# Side-chain replacements in an antibody against a bacterial endonuclease

The target is an endonuclease from Pseudomonadota: MDGRDKPDHDDGALAGFSPQPHPAPMKQKGGWVYIMTNRSNGTLYIGVTSDLGRRVHEHREGLIAGFTRQYGLKRLVWYEWHDEIEAAIQRETSMKRWYRAYKTRTIMARNPDWNDLYEELA

The starting antibody Fv, numbered sequentially along each chain: VH: QVQLVQSGAEVKKPGSSVKVSCKASGGSFSIHAISWVRQAPGQGLEWMGGILPYLRRTNYAQKFQGRVTITADESTSTAYMELSSLRSEDTAVYYCAREEFSLLTLAFWGQGTLVTVSS VL: DIVMTQSPDSLAVSLGERATINCKSSQSLKNNGIFPYLLAWYQQKPGQPPKLLIYWVSRRASGVPDRFSGSGSGTDFTLTISSLQAEDVAVYYCQQKHNRLYTFGQGTKVEIK

Predicted starting complex, target first:
Amino acid sequence: MDGRDKPDHDDGALAGFSPQPHPAPMKQKGGWVYIMTNRSNGTLYIGVTSDLGRRVHEHREGLIAGFTRQYGLKRLVWYEWHDEIEAAIQRETSMKRWYRAYKTRTIMARNPDWNDLYEELA
Amino acid sequence: QVQLVQSGAEVKKPGSSVKVSCKASGGSFSIHAISWVRQAPGQGLEWMGGILPYLRRTNYAQKFQGRVTITADESTSTAYMELSSLRSEDTAVYYCAREEFSLLTLAFWGQGTLVTVSS
Amino acid sequence: DIVMTQSPDSLAVSLGERATINCKSSQSLKNNGIFPYLLAWYQQKPGQPPKLLIYWVSRRASGVPDRFSGSGSGTDFTLTISSLQAEDVAVYYCQQKHNRLYTFGQGTKVEIK
């Protein structure tokens, strides 16, 4: 039972070849590492993505089969940008092996109240 | 590609209201905040407020609180800005702009709508 | 409310020379140590909507020439045009986002000397 969601970088490069009236505003080469939960000090999911807003929306709406949908992990409680996607993936892999206490300490260092950062940033 | 098309220019009398529309295409409407920014003739840009349709949440600049109402219709992918109790100093070009959440900045802009308030 | 103050209000620069625009916020834009800073620069030519140039302090938007660069941290930010071209004549705005609220600087008009 491996409910861990592998990094899903929805590579918009294939979708981006449509004729367009203006240039896209930017093309990101990096990625986000992020943490989802269901409640303060709850079940944790660590993921990586090139599009944080879309990915978190998908988790919130249960559009991704697997661990986060099964356990209702809908609250974004931590995120971190990396200029290279490979660095983000390496960071995610490392963090997934941390003891839970280190994961929760990391969240609380920046978000002591476990606020839903999607609602605060959006 | 994302495109924002606004309603046409309007001439209004002081004390009336105006409602400007902004139709979005080329992307998921509900998960991208839409902001309204105005520019009086010869003046700078002034953010008025915005809406995130997915959460039905609005935020307004303090200067416009109480006079501006921003709404969205997900079925038509259209945002609206209504400004009430118009005065001559509300004469401006009104822009809508769409945020990319992963960028947290106003990446796409409409063509602008001139609203002229005169007696 | 965060106030964004640009300097200078207008700037005349010879073709091919460097143009530098400064933007200062009334409080630090460092969001509890969370990267990136939400500071952007826009270019606006007469009769056109603003165009995004720079986001997250220093990242160029798609299609923006290499001569445009941004830098800064804390309260002090800079837009640099390394070699001014005729098509760069415009008004430039800095803009921040904090707690879901946006604020623009007053603008800097750039002209050819």

All structures and binding effects described here come from computation, not from measurement.

## Step 1: heavy-chain S102G and light-chain R100G

Two CDR3 residues become glycine. Heavy-chain S102 hydrogen-bonds to the backbone of the target's L52, while light-chain R100 bonds to the backbone of E119 and rests against E120.

The pair is expected to hurt binding. The antibody shifts, G102 only grazes the target's W32 and L121, and G100 finds no lasting contact. Lost hydrogen bonds and more flexible loops could both contribute, so the starting antibody remains the best design so far.

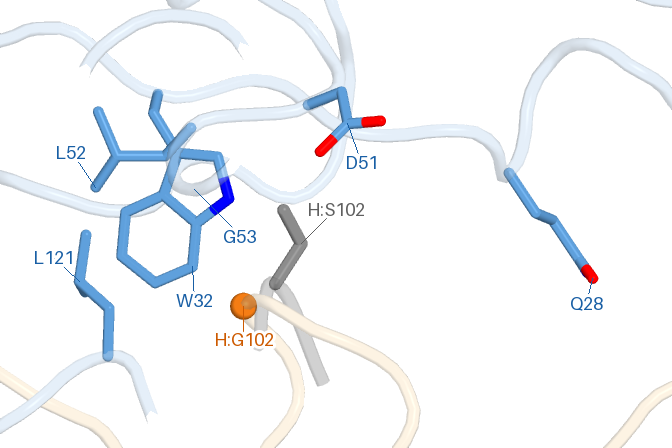
Heavy-chain S102G near the target's W32, L52 and L121, with the old side chain in gray, the new one in orange and target residues in blue. Here and below, any dashes link polar atoms that lie close in one sampled model; only those that persist from model to model count as bonds in the text.

## Step 2: light-chain R59I and S62H

In CDR-L2, R59 forms a salt bridge with the target's D83, whereas S62 has no regular partner. They become isoleucine and histidine.

This is also expected to hurt, and both replacements are dropped. The antibody moves, H62 hydrogen-bonds to the target's H22, and I59 hardly reaches D83. Isoleucine cannot pair with a carboxylate, and the new bond may be too little compensation.

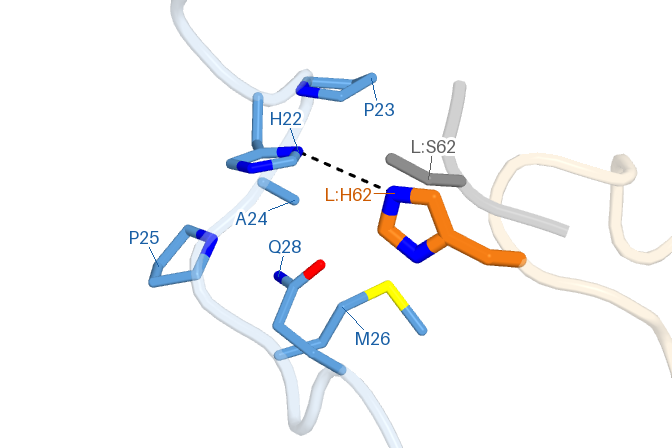
Light-chain S62H beside the target's H22 through M26.

## Step 3: heavy-chain L52S and Y54Q

Both replacements put smaller, polar side chains in CDR-H2. Heavy-chain L52 lies against the target's A122. Y54 packs against the target's H57, E61 and Y118 and hydrogen-bonds to R60 and E61.

The change is expected to hurt badly and is discarded. No reliable bound structure emerges, so the new contacts are unknown. Glutamine can hydrogen-bond but lacks tyrosine's broad ring, a plausible loss, although the missing leucine could matter too.

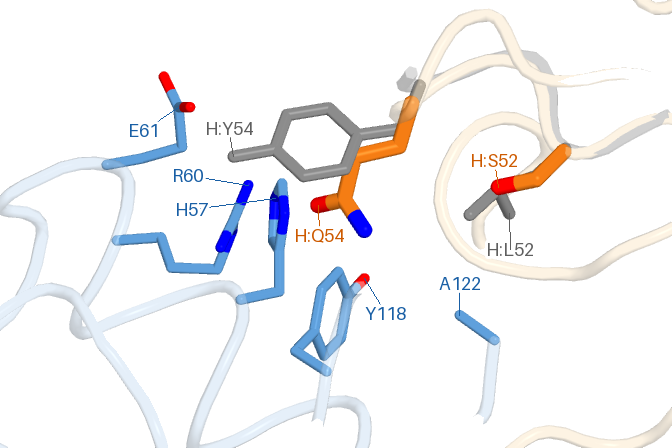
Heavy-chain Y54Q and L52S, laid onto the earlier design's pose, with the target's H57, R60, E61, Y118 and A122.

## Step 4: heavy-chain R57S and L103R

R57, in CDR-H2, hydrogen-bonds to the backbone of the target's E119 and A122. L103, in CDR-H3, makes no consistent contact with the target.

Together the replacements are expected to help, giving a new best design so far. S57 hydrogen-bonds to E119, while R103 still has no partner. Light-chain K97 gains a bond to the backbone of A122, and light-chain R100 packs against E119, though heavy-chain F101 loses the target's L52. Small adjustments around the target's tail may explain the gain, but neither replacement can claim it alone.

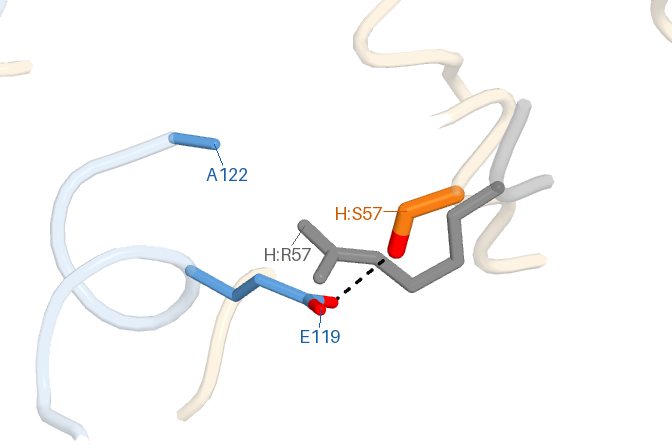
Heavy-chain R57S beside the target's E119 and A122.

## Step 5: light-chain I34N and R59W

I34, in CDR-L1, now leans on the target's E80 and R110, and R59 still pairs with D83. They become asparagine and tryptophan.

Binding is expected to stay about the same, so neither is kept. In a shifted pose, N34 packs against the target's Y79 and R110 and forms a backbone-to-backbone hydrogen bond with W81. W59 also lies against W81, while heavy-chain S28 and I31 lose the target's R54. The salt bridge seems replaceable, perhaps because aromatic packing makes up for it.

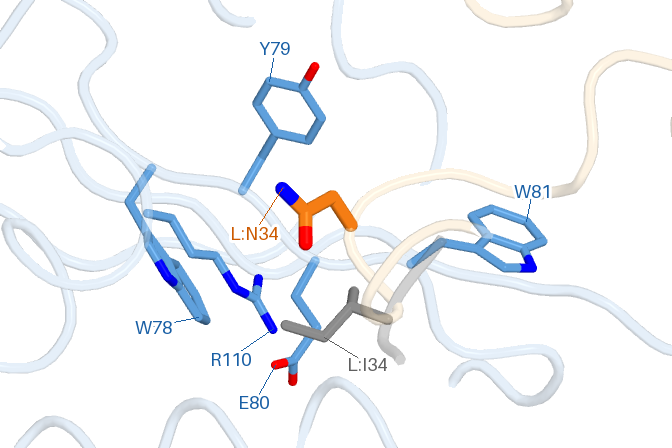
Light-chain I34N with the target's W78 through W81 and R110.

## Step 6: heavy-chain S57L and light-chain R59G

Heavy-chain S57 hydrogen-bonds to the target's E119, and light-chain R59 holds its salt bridge with D83. Here they become leucine and glycine.

This combination is expected to hurt severely and is set aside. L57 merely brushes E119 and A122, G59 has no stable contact, and the antibody shifts, losing other contacts with the target's R54, E80 and E119. The likely problem is that two polar attachments disappear with little in their place.

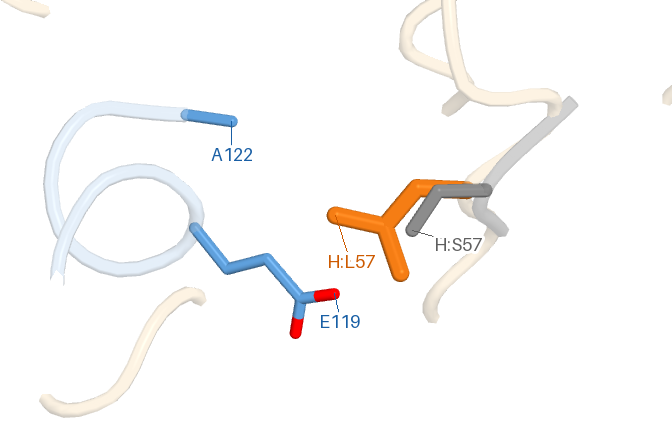
Heavy-chain S57L near the target's E119 and A122, with the old binder laid onto the new pose.

## Step 7: heavy-chain L55I

L55, in CDR-H2, packs against the target's Y118 and E119. Isoleucine is the same size but branches closer to the backbone.

Even this modest replacement is expected to hurt, so leucine stays. I55 keeps E119 but loses Y118. As the pose shifts, heavy-chain L52 picks up Y118, but heavy-chain S28 loses its hydrogen bond to the target's R54. Shape appears to matter here as well as hydrophobicity.

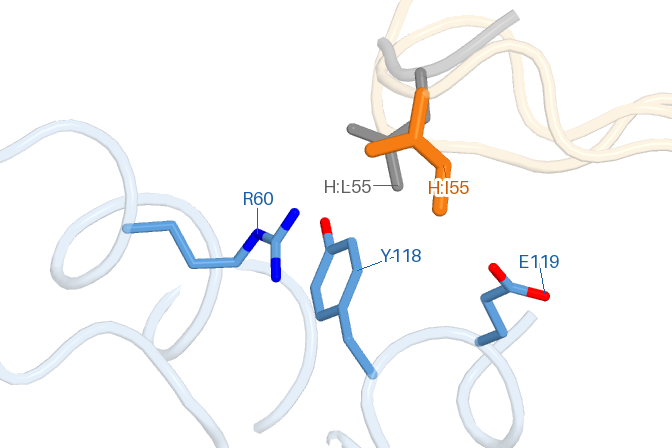
Heavy-chain L55I among the target's R60, Y118 and E119.

## Step 8: heavy-chain Y54H and light-chain K97S

Heavy-chain Y54 sits against the target's H57, E61 and Y118, bonding to R60 and E61. Light-chain K97, in CDR-L3, bonds to the backbone of A122. Both receive shorter side chains.

A large loss in binding is expected, and the variant is dropped. Its position on the target cannot be modelled with confidence. Histidine probably cannot match tyrosine's reach, nor serine lysine's. Both variants lacking Y54 fare badly, though each carries a second replacement.

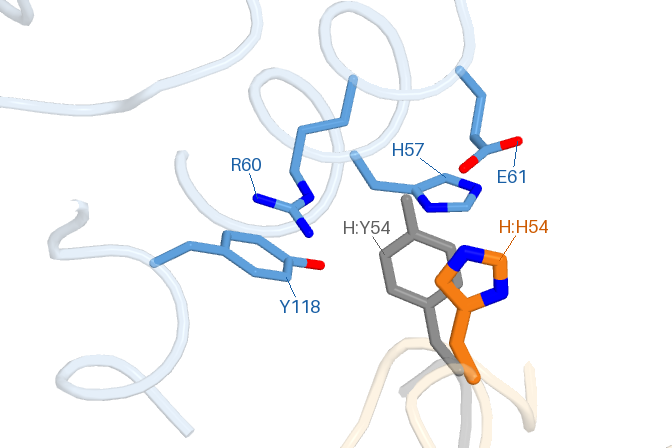
Heavy-chain Y54H, laid onto the earlier design's pose, with the target's H57, R60, E61 and Y118.

## Step 9: light-chain I34N

This time I34, which touches the target's E80 and R110, becomes asparagine on its own.

The replacement is expected to make little difference and is not kept. N34 packs against the target's Y79 instead, suggesting that this position can trade one neighbor for another. The result also implies that light-chain R59W was roughly neutral in step 5.

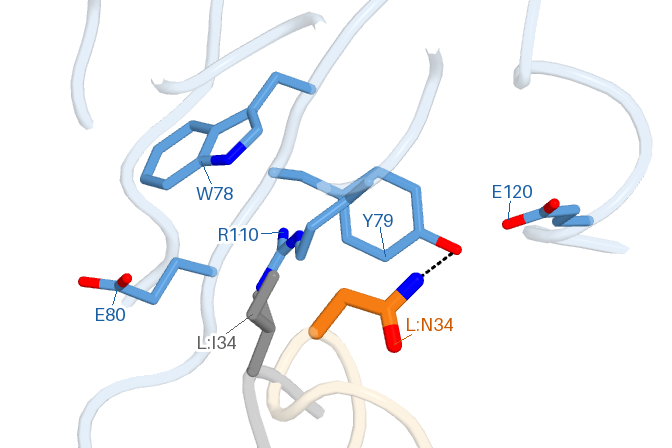
Light-chain I34N with the target's W78, Y79, E80, R110 and E120.

## Step 10: heavy-chain I31A and L104I

I31, in CDR-H1, packs against the target's R54 and H57, and L104, in CDR-H3, against L121. One is trimmed to alanine and the other reshaped to isoleucine.

The pair is expected to hurt greatly, leaving the best design so far unchanged. There is no dependable bound structure to inspect. Alanine may be too short to cover the target's helix, or isoleucine's branch may disturb the fit around L121.

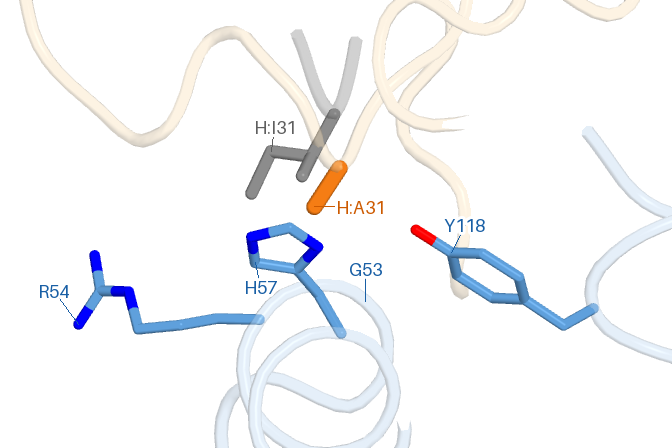
Heavy-chain I31A with the target's G53, R54, H57 and Y118.

## Step 11: light-chain N32A

N32, in CDR-L1, bonded to the target's R110 through its backbone at the start, but has no persistent contact in the best design so far.

Alanine is expected neither to help nor to hurt, and N32 stays. A32 only skims R110, while neighboring I34 trades the target's E80 for Y79. The asparagine side chain seems to contribute little.

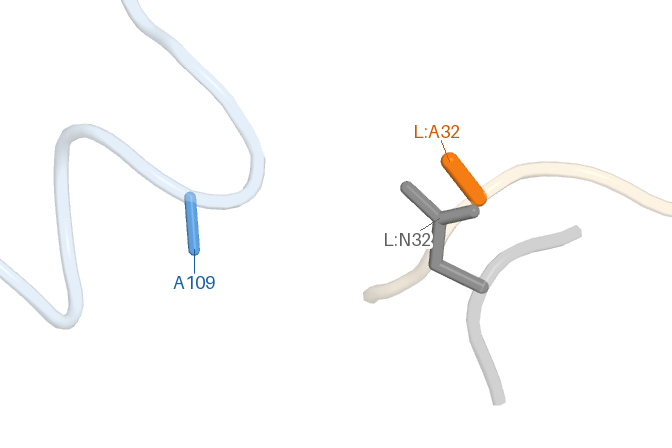
Light-chain N32A near the target's A109.

## Step 12: heavy-chain S102A and light-chain Y102F

Each replacement removes a hydroxyl. Heavy-chain S102 currently hydrogen-bonds to the target's D51, while light-chain Y102 has no steady hold on the target.

These replacements are expected to help, and both carry forward. Heavy-chain A102 packs against the target's W32 and forms a backbone-to-backbone hydrogen bond with L121. Heavy-chain F101 regains the target's L52, though light-chain F35 loses W32. A methyl group may suit this hydrophobic spot better than a hydroxyl, offering packing that the glycine of step 1 lacks. Light-chain F102 has no lasting contact but could act indirectly.

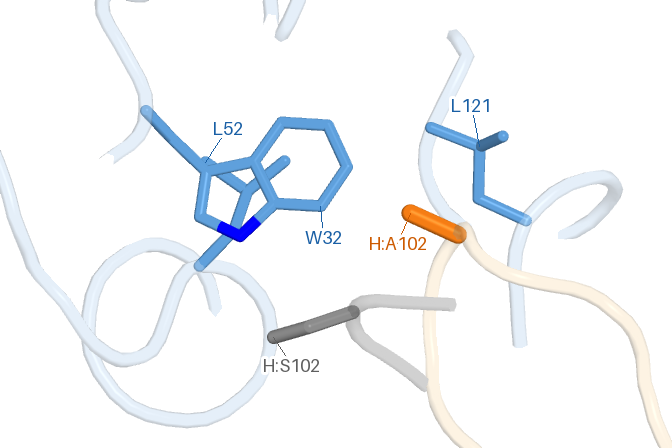
Heavy-chain S102A with the target's W32, L52 and L121, with the old binder laid onto the new pose.

## Step 13: heavy-chain S57R and light-chain L38F

Heavy-chain S57, bonded to the target's E119, returns to arginine. Light-chain L38, a CDR-L1 residue without a regular target contact, becomes phenylalanine.

The pair is expected to help and joins the best design so far. R57 again bonds to the backbone of E119 and A122, and F38 lightly touches the target's Y79 and L121. Heavy-chain A102 now packs against L121, and light-chain F35 against L117. Fuller packing around the tail is a plausible cause. Because swaps in both directions at position 57 accompany gains, their partner replacements may matter more.

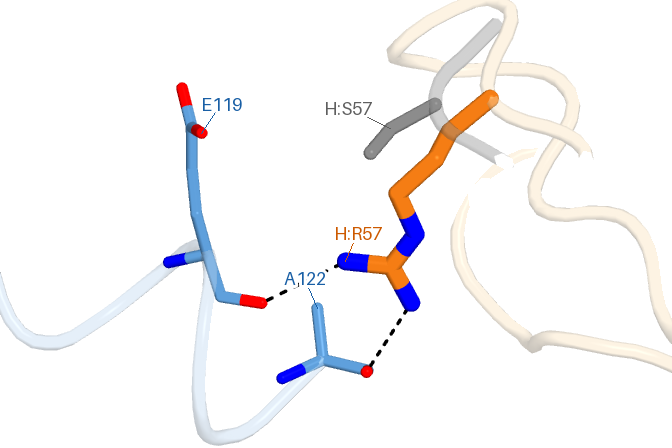
Heavy-chain S57R beside the target's E119 and A122.

## Step 14: light-chain I34N

In the updated design, I34 rests against the target's R110. It again becomes asparagine.

No real change in binding is expected, so isoleucine remains. N34 makes only glancing contact with the target's A109 and R110, while light-chain F35 picks up N111. This position again looks tolerant.

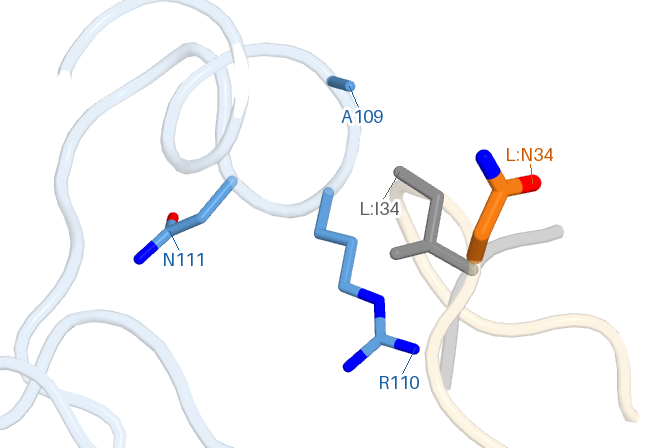
Light-chain I34N near the target's A109, R110 and N111.

## Step 15: heavy-chain E99N

E99, at the base of CDR-H3, only just reaches the target's A122. Asparagine shortens the side chain and removes its negative charge.

This single replacement is expected to help, and it is kept. N99 has no steady target contact, but light-chain K97 gains a salt bridge and a backbone hydrogen bond with the target's E120. Heavy-chain A102 loses its packing against L121. Removing a carboxylate may ease repulsion from the acidic tail and leave K97 freer to engage it.

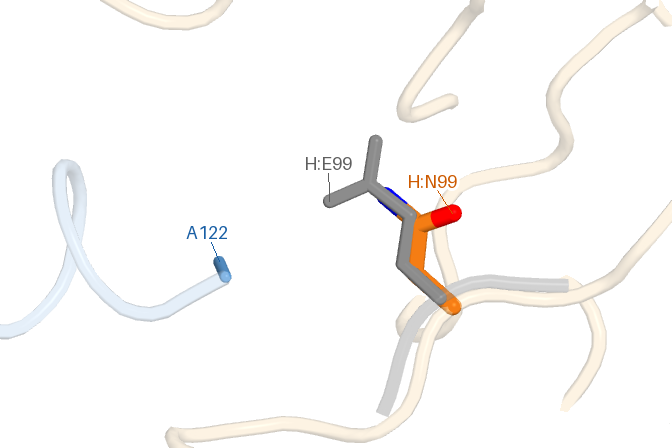
Heavy-chain E99N near the target's A122.

## Step 16: heavy-chain R57K and light-chain R59G

Heavy-chain R57 bonds to the backbone of the target's E119 and A122, and light-chain R59 pairs with D83. They become lysine and glycine.

Expected to hurt binding, these replacements are left out. K57 scarcely touches E119, and G59 has no partner. Light-chain K97 also gives up the target's E120 for the backbone of A122. Lysine keeps the charge but apparently cannot reproduce arginine's hydrogen bonds, and the lost salt bridges may add to the cost.

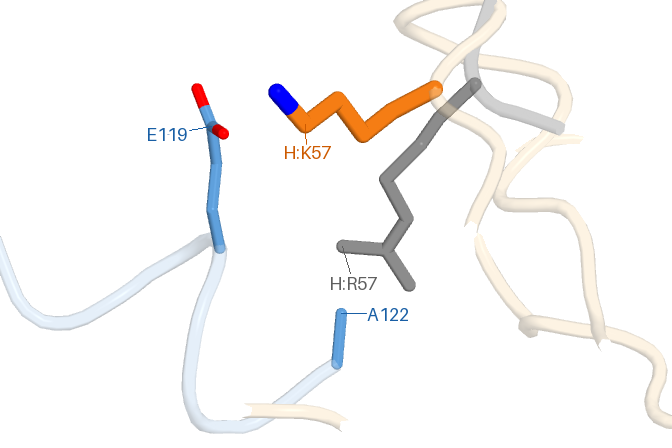
Heavy-chain R57K beside the target's E119 and A122.

## The final design

The best design overall comes from step 15: VH: QVQLVQSGAEVKKPGSSVKVSCKASGGSFSIHAISWVRQAPGQGLEWMGGILPYLRRTNYAQKFQGRVTITADESTSTAYMELSSLRSEDTAVYYCARNEFARLTLAFWGQGTLVTVSS VL: DIVMTQSPDSLAVSLGERATINCKSSQSLKNNGIFPYFLAWYQQKPGQPPKLLIYWVSRRASGVPDRFSGSGSGTDFTLTISSLQAEDVAVYYCQQKHNRLFTFGQGTKVEIK

It carries heavy-chain E99N, S102A and L103R and light-chain L38F and Y102F. It is predicted to bind far better than the start, with a confidently modelled interface.

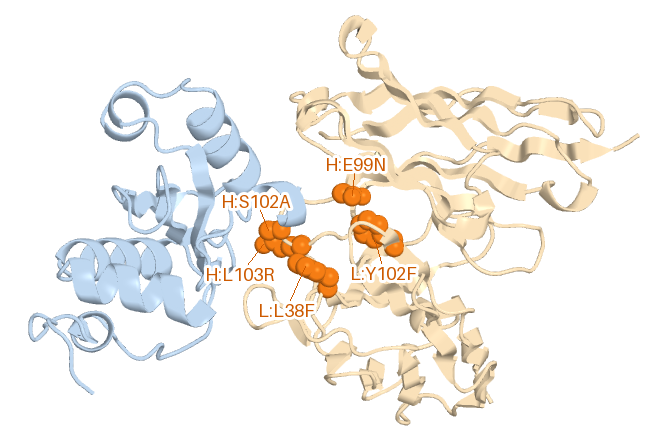
The final complex, with the target in pale blue, the antibody in pale orange and side chains that differ from the start as orange spheres.

## What this target wants

The predictions favor hydrophobic packing around the target's tail, L117 through A122. Heavy-chain L52, L55, F101 and L104 and light-chain F35 and F38 supply it, with a small alanine at heavy-chain 102 meeting W32. On the target's R54 to E61 helix, they favor keeping heavy-chain I31 for packing and Y54 for its ring and hydroxyl.

The tail's E119 and E120 suit the positive charges of light-chain K97 and R100, with neutral asparagine preferred to glutamate at heavy-chain 99. Heavy-chain 57 appears to want a hydrogen bond, from arginine or serine. Light-chain W56 covers the target's W32 and W81, while light-chain 59 works as arginine facing D83 or tryptophan against W81. Light-chain 32 and 34 tolerate the replacements tried.

The predictions argue against isoleucine at heavy-chain 55. They also discourage shrinking heavy-chain I31 or Y54 and cutting the contacting arginines to glycine, although that evidence comes only from paired replacements.